User: How does a small helical protein grip a surface where exposed leucines and a phenylalanine lie among lysines and arginines? My target is a polyhydroxyalkanoic acid system family protein from Hyphomicrobiales.

Target: MTDANPALIVLIPHNLGKAEANRRIRSGLERVKDSFAGKLSVIDEAWTEDRLEFRVAILGQAASGAIDIAEDNVRLAVQLPRLLMMLASKARALVERQGRIMLEKK

Starting binder: SKEEDKKAQKKFAKELIDLFKDALKEFKKIEKEKGKKVSKKLKEQVRFIIELLKEPPNSKKSKKRMKKAAEKYKDIPFFEDENN

This is the structural model for those sequences.
């Protein structure tokens, strides 16, 4: 067990360019919020051009971080609750898969 | 298609459910390895999250369960008898 809560870093390459990647990420995040409506609390959500800073929670188990959208990649840095950091490799795989799905869905 | 979107959403929810179920299994390992008890309230919270994730989005049942649970599971320590 660790008391540290380091950020989980996920880098997802793409060839869409910033504008299209931004559009797909925004659309994908809206679909995720709809899927978990009534279950997920969006505490903070702040876009500055191609960077999102966020904080979300389910029953007090919170995650916070940032998504940076670049011309050829999307970079997510997220701090997960301690209980999920025990399973960092599975959490990384889940986040990476969902990010790829968002970028692949027109 | 809407049908494909619904299938993808269900798969994502299942992946999260499985992740929280795996966390319960890790609690047992941690208790054995560290000789410490994971908080009973934290275990209950995780089980509740699992059941919540099985429910349809935006249901009245989910909203009621969220409200009741939010007060019950405030400020839960990770280990029993430790306030970290």
């Amino acid at each position: 067990m660790t008391d540290a809560n380091p950020a989980l870093i996920v880098l997802i390459p793409h060839n869409l360019g910033k504008a299209e990647a931004n559009r797909r990420i925004r659309s994908g995040l809206e679909r995720v919020k709809d899927s978990f409506a009534g279950k997920l609390s969006v505490i903070d959500e702040a876009w500055t051009e191609d960077r999102l800073e966020f904080r979300v929670a389910i029953l007090g188990q919170a995650a916070s971080g940032a998504i940076d959208i670049a011309e050829d990649n999307v970079r997510l840095a997220v701090q997960l609750p301690r209980l999920l950091m025990m399973l960092a490799s599975k959490a990384r795989a889940l986040v990476e898969r969902q990010g790829r799905i968002m970028l692949e869905k027109k | 298609s809407k049908e494909e979107d619904k299938k993808a959403q269900k798969k994502f929810a299942k992946e999260l459910i499985d992740l929280f179920k795996d966390a319960l299994k890790e609690f047992k390992k941690i208790e054995k390895e560290k000789g410490k008890k994971v908080s009973k309230k934290l275990k209950e919270q995780v089980r509740f999250i699992i059941e919540l994730l099985k429910e349809p989005p935006n249901s009245k049942k989910s909203k009621k369960r969220m409200k009741k649970a939010a007060e019950k599971y405030k400020d839960i320590p990770f280990f029993e008898d430790e306030n970290n």

Reply: It has to cover the greasy side chains without stranding charges away from water. Every effect on binding described here is calculated, not measured, and so are the structures. Each mutant is built on the best design so far, the template, and compared with it. Substitutions are always in the binder.

User: Take Q45M with L52I, in helix 2. Q45 hydrogen-bonds to target Q61 and the L59 backbone; L52 lies against target K39 and L59.

Reply: Predicted binding is stronger, and this mutant becomes the template. M45 gives up the hydrogen bonds to pack on target L59 and Q61, while I52 keeps a backbone hydrogen bond to K39. Covering an exposed leucine may be worth more than polar bonds, though either substitution could be responsible.

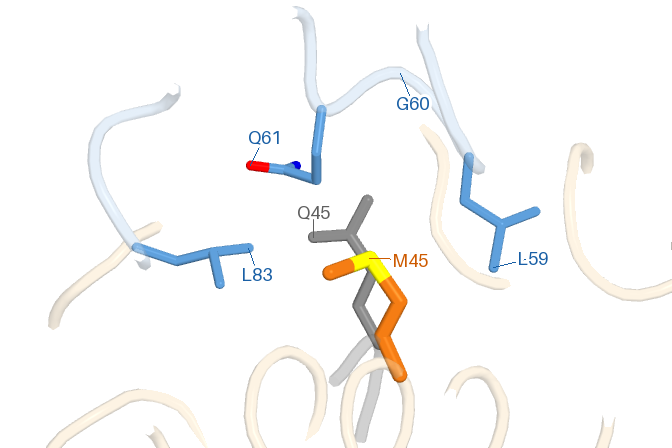
Q45M beside target L59 and Q61, with the old side chain gray, the new one orange and target residues blue. Here and below, any dashes link polar atoms that lie close in one sampled model; the text counts only contacts that most of the models share.

User: What about A8Y, F12L, L16V and D22A, in helix 1? A8 has no steady partner, F12 and L16 both touch target F36 and L94, and D22 forms a salt bridge with target K90.

Reply: The set outperforms in silico, so all four join the template. Y8 rests on target R31 and hydrogen-bonds to Q98. L12 and V16 leave target L94 but retain F36, and A22 still touches K90. The tyrosine plausibly extends the interface, but its contribution isn't isolated.

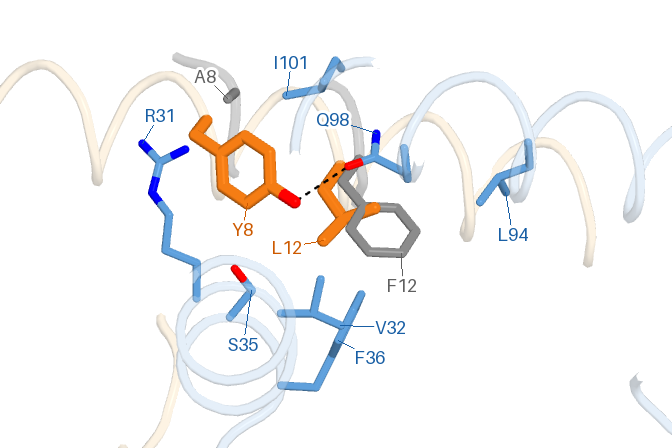
F12L and A8Y near target R31, V32, F36 and Q98.

User: Y8W and E82W? Besides Y8's contacts, these involve binder E82's salt bridge to target R82.

Reply: They are computed to be unfavorable, and the template stays. W8 reaches further, to target I101 and M102, but W82 finds no steady partner. The lost salt bridge may outweigh the added packing.

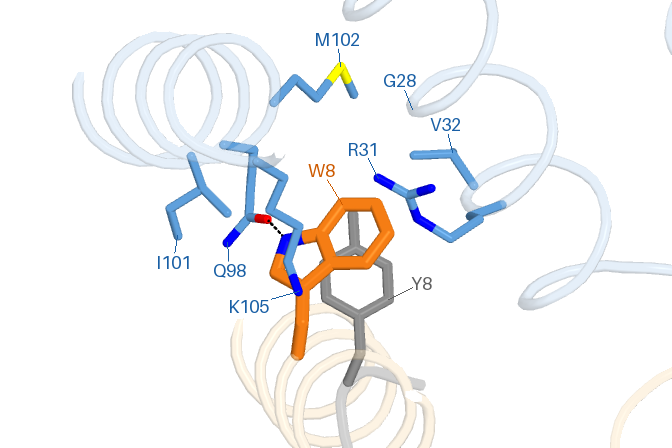
Y8W among target R31, V32, Q98, I101 and M102.

User: Consider Q9A, V16I, M45Q and N58D. The originals touch target S35, F36, L59 and A37, respectively.

Reply: Predicted binding is reduced. A9 and I16 keep their partners, and Q45 recovers its hydrogen bonds, but D58 loses the backbone bond to target A37. That loosened loop or the missing methionine could explain it.

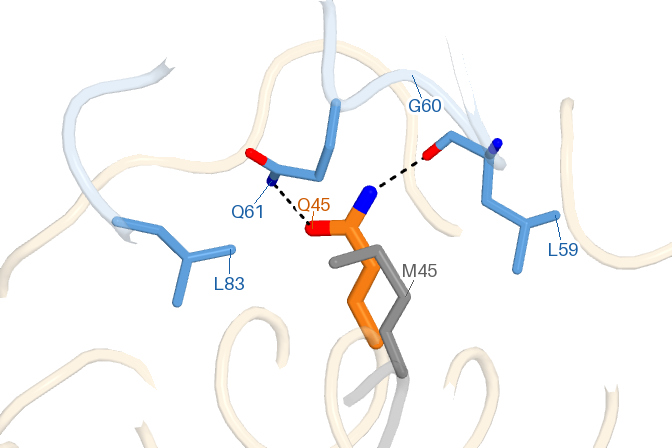
M45Q next to target L59 and Q61.

User: How do L53M, P57L, K63N and A70D fare? L53 meets target F36, P57 meets S35, K63 meets G38, and A70 grazes L59.

Reply: This mutant underperforms in silico. M53 holds target F36 and L57 adds F36 and K39, yet N63 scarcely reaches G38. Losing proline's rigidity, or putting a carboxylate near target L59, may be the cost.

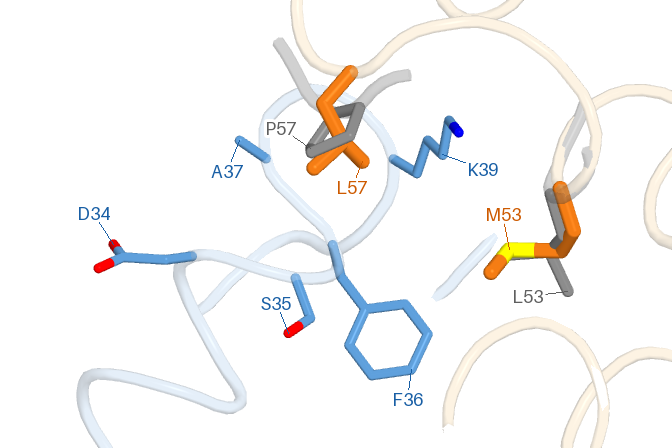
P57L and L53M by target S35, F36 and K39.

User: And F20E with L42F? F20 covers target L83 and L84, while L42 only brushes L83.

Reply: Predicted binding is much weaker. No reliable bound arrangement emerges, so new contacts can't be described. Burying glutamate against leucines would be expensive, although F42 might also crowd the binder.

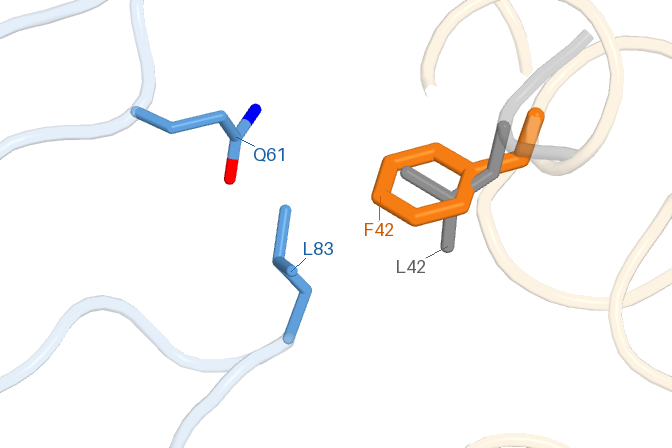
L42F near target Q61 and L83, with the mutant superimposed on the template's pose.

User: Next come E4K, Q9F, I30A and E82V. E4 skims target R31 and K105, Q9 touches S35, I30 touches M86, and E82 pairs with R82.

Reply: The combination is predicted to be harmful. F9 finds only target S35, and K4, A30 and V82 have no lasting contacts. Uncovering target M86 and removing acids from a basic rim are both plausible causes.

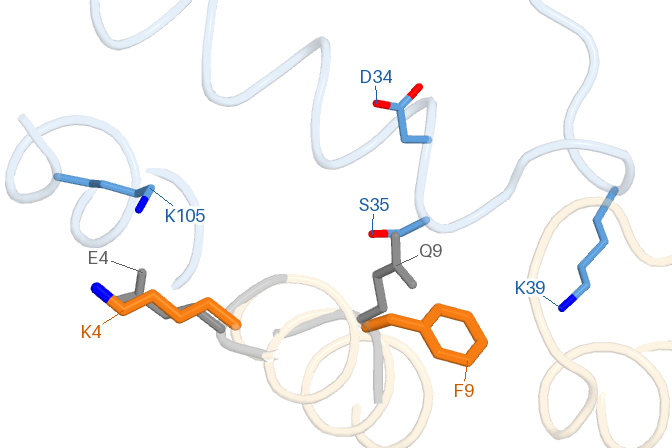
Q9F and E4K with target S35 and K105.

User: Suppose Q9A comes with M66T. Q9 lies on target S35, and M66, in helix 3, on target K39 and L59.

Reply: Computed binding is weaker. A9 still meets target S35, whereas T66 hardly reaches K39 or L59, suggesting that methionine's length matters.

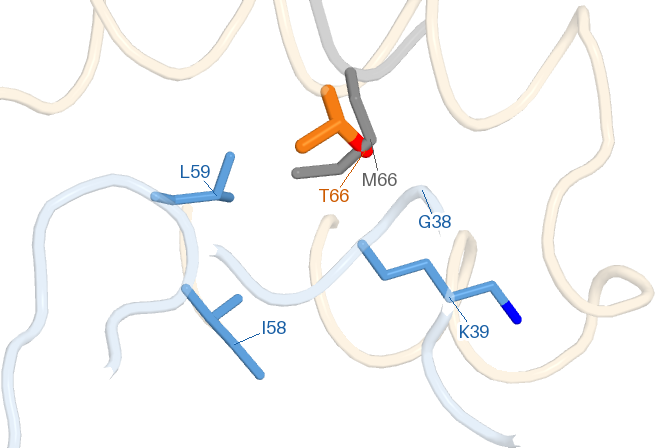
M66T opposite target G38, K39 and L59.

User: What happens with Q9S, E15M, V46M and I52W? E15 touches target L94 and bonds to R97 and Q98. Q9 contacts target S35, V46 grazes L83, and I52 rests on K39.

Reply: Predicted binding is sharply reduced. S9 hydrogen-bonds to target S35 and W52 spreads onto I58 and L59, but the backbone bond to K39 disappears. M15 keeps only target L94, and M46 has no steady partner. The lost polar bonds probably contribute.

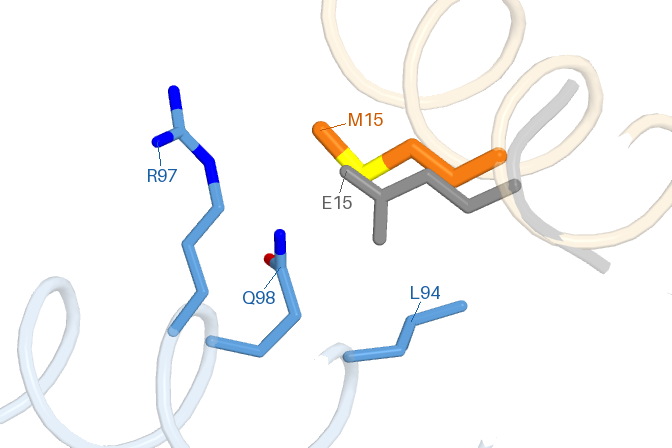
E15M facing target L94, R97 and Q98.

User: How about E15Y and L53E, replacing the partners of target R97 and F36?

Reply: The pair underperforms in silico. Y15 packs on target L94 and hydrogen-bonds to R97, without the salt bridge or the Q98 bond. E53 sets a charge against target F36. Either mismatch could account for it.

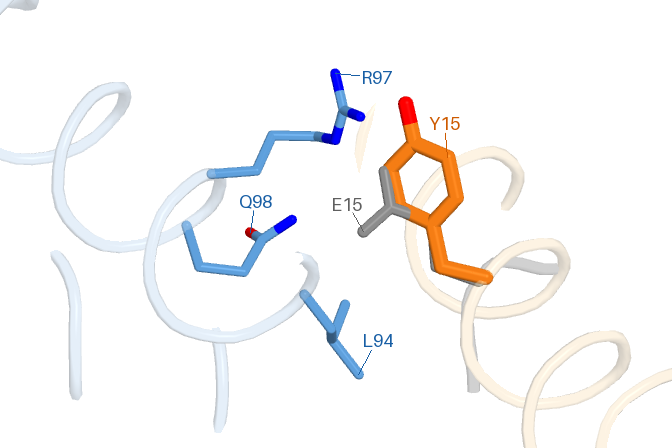
E15Y alongside target L94, R97 and Q98.

User: Y8T with A70L? Y8 spans target R31 and Q98; A70 only just reaches target L59.

Reply: These are computed to be unfavorable. L70 now packs on target L59, but T8 merely brushes K105. Threonine seems too short to replace the ring.

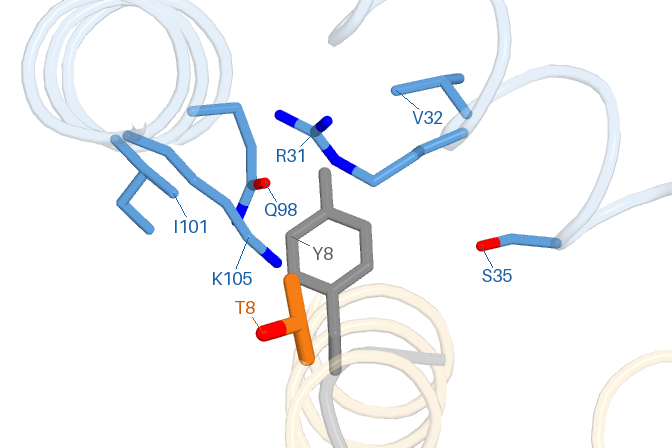
Y8T near target R31, Q98 and K105.

User: Take Y8E, F20W, I52W and S62D. Y8 sits on target R31 and Q98, F20 on L83 and L84, and I52 on K39, which S62 grazes.

Reply: Predicted binding is weaker. E8 pairs with target R97, both tryptophans broaden their contacts, and D62 meets G38 and K39. However, Y8's contacts vanish, as does binder N58's backbone bond to target A37. The bulkier residues may disturb the fit.

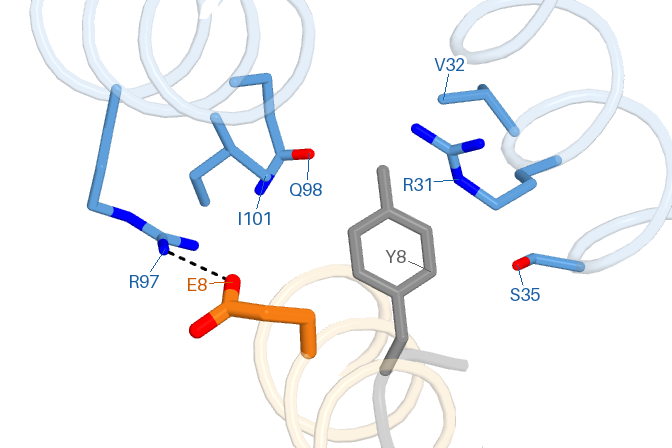
Y8E with target R31, R97 and Q98.

User: What of E26S, N58F, M66G and E82Y? The originals engage target L87, A37, L59 and R82, in that order.

Reply: They are predicted to be very harmful. The binder shifts, and M45 and F48 come off target L59. F58 touches target D34 and A37 without the backbone bond, while S26, G66 and Y82 contribute little contact. Glycine may also destabilize helix 3.

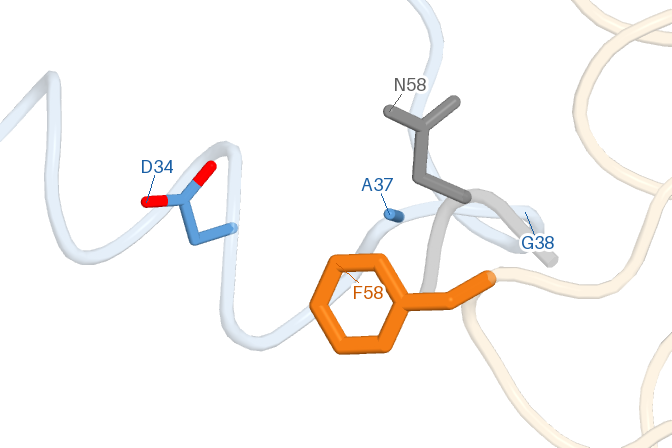
N58F beside target D34, A37 and G38.

User: Now E15D, E55Q, N58Q and F78Y. E15 bonds to target R97 and Q98, E55 and N58 make backbone bonds to target K39 and A37, and F78 packs on target R82 and L83.

Reply: Predicted binding is reduced. The backbone bonds and salt bridge survive, but D15 misses target Q98 and Y78 leaves L83. Even conservative substitutions apparently can spoil reach and fit.

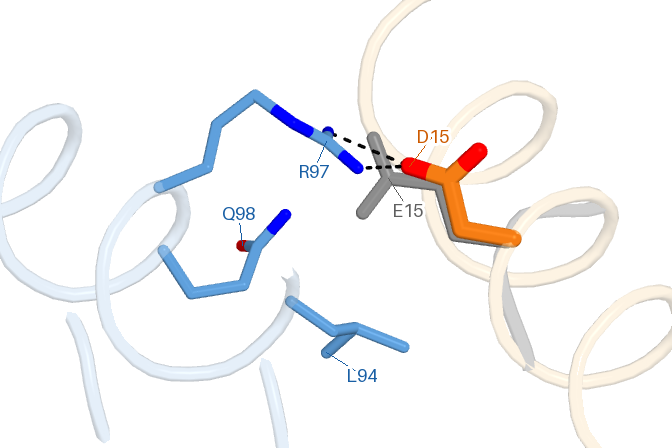
E15D by target L94, R97 and Q98.

User: And D5E, Y8R, V16I and A22D? D5 and Y8 share target R31, V16 touches F36, and A22 touches L87 and K90.

Reply: This mutant underperforms in silico. E5 bridges target R31 and K105, D22 pairs with K90, and I16 retains F36. R8, though, abandons the tyrosine's contacts and approaches target K105, where repulsion may help cancel the gains.

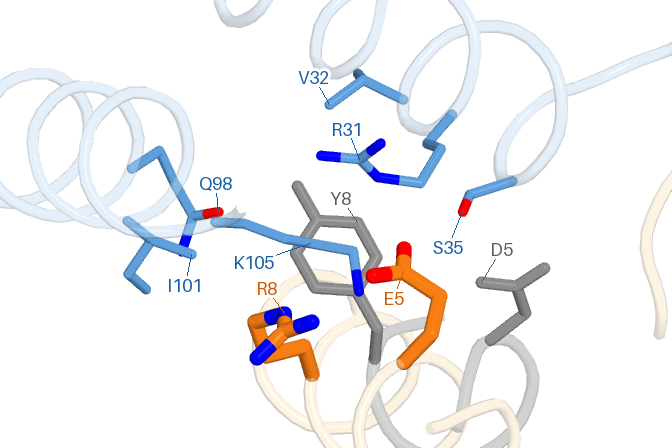
Y8R and D5E near target R31, Q98 and K105.

User: L12E and M66A? L12 nestles against target V32, F36 and Q98, and M66 against target K39 and L59.

Reply: Computed binding is far weaker. E12 hydrogen-bonds to target S35 but leaves V32 and puts a charge beside F36; A66 scarcely meets L59. Both hydrophobic patches probably suffer.

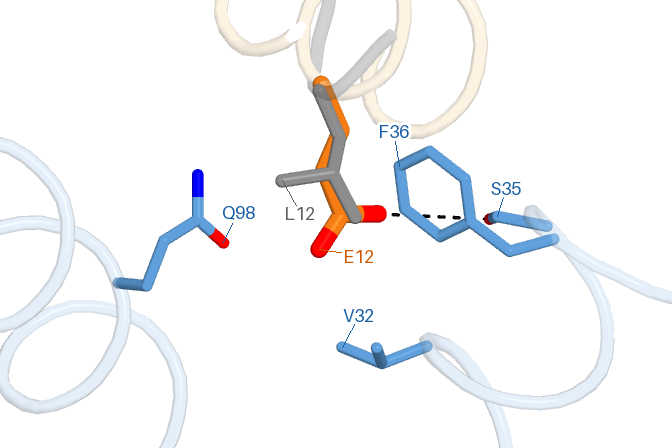
L12E among target V32, S35, F36 and Q98.

User: Consider M45I, N58D, A69K and E82A. M45 and A69 both contact target L59, with M45 also on Q61. N58 bonds to target A37, and E82 to R82.

Reply: The set is computed to be strongly unfavorable. D58 keeps its backbone bond here, but I45 loses target Q61, K69 only skims L59, and A82 cannot form the salt bridge. Lysine may fit poorly in alanine's space, though the contacts don't fully explain so large a drop.

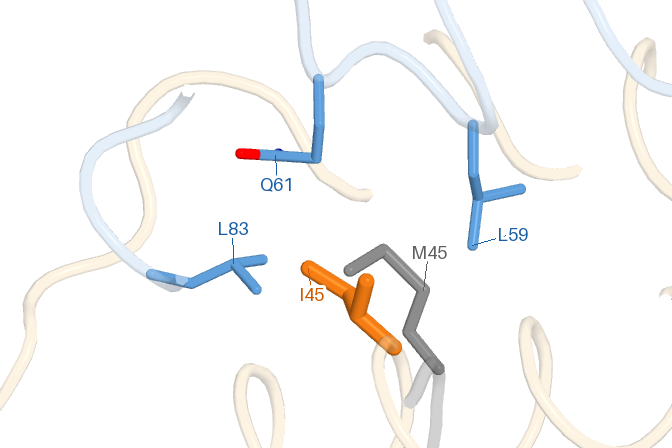
M45I with target L59, Q61 and L83.

User: What about E26D, I49L, F78L and F79V? E26 rests on target L87, I49 on I58 and L59, and F78 on R82 and L83; F79 brushes target R82.

Reply: Predicted binding is weaker. D26 pairs with target K90, L49 keeps its partners, L78 adds M86, and V79 loses touch. Elsewhere, binder F20 slides from target L83 and L84 to L87, which may be the real cost.

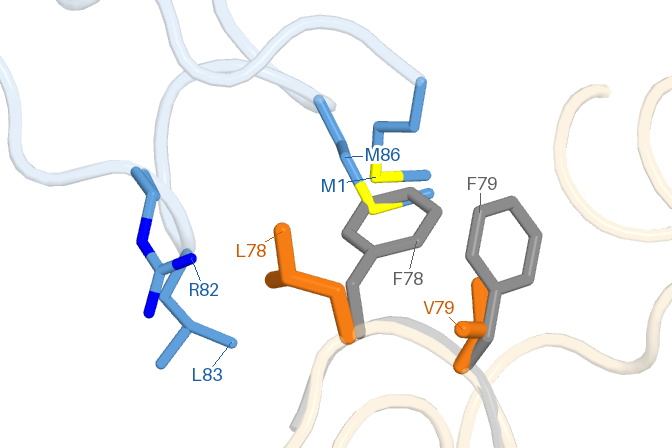
F78L and F79V near target R82, L83 and M86, with the template superimposed on the new pose.

User: L19T with E82L? L19 packs against target L84, L87 and K90, while E82 pairs with target R82.

Reply: Together they are predicted to be harmful. T19 makes only glancing contacts, L82 has no steady partner, and binder F20 loses target L83. Threonine is probably too small and polar here, and the missing salt bridge may add to the loss.

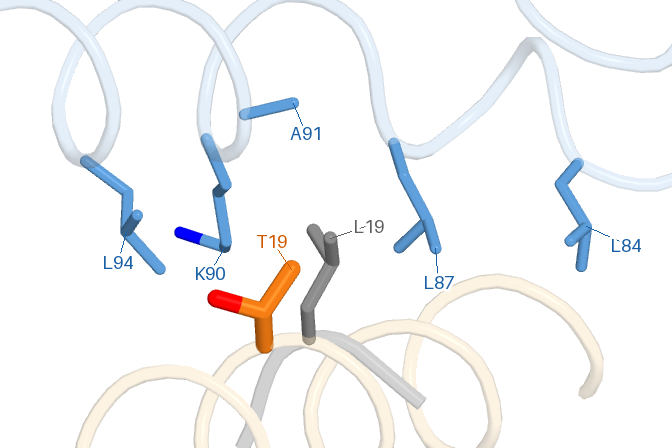
L19T facing target L84, L87 and K90.

User: Which design is best overall?

Reply: The second mutant, carrying A8Y, F12L, L16V, D22A, Q45M and L52I. Its modelled interface is confident, and its predicted binding is much stronger than the starting binder's.

Final binder: SKEEDKKYQKKLAKEVIDLFKAALKEFKKIEKEKGKKVSKKLKEMVRFIIEILKEPPNSKKSKKRMKKAAEKYKDIPFFEDENN

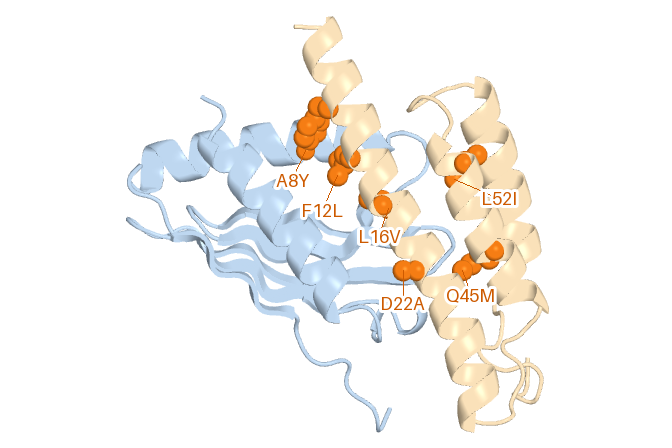
The final complex, with the target pale blue, the binder pale orange, and side chains differing from the start as orange spheres.

User: So what does this target want from a binder?

Reply: The predictions favor nonpolar cover for three patches: binder L12, V16 and L53 on target F36; binder L19 and F20 on target L83, L84 and L87; and binder M45, F48, I49, M66 and a small A69 around target L59. At the rim, they favor binder Y8 against target R31 and Q98, acids at binder 5, 15 and 82 facing target arginines, and backbone bonds to target A37 and K39.

They disfavor charges on the greasy patches, shorter side chains at binder 8, 19 and 66, and added bulk or salt bridges that come at the expense of existing contacts. Because every mutant combines substitutions, each single-position preference remains an inference.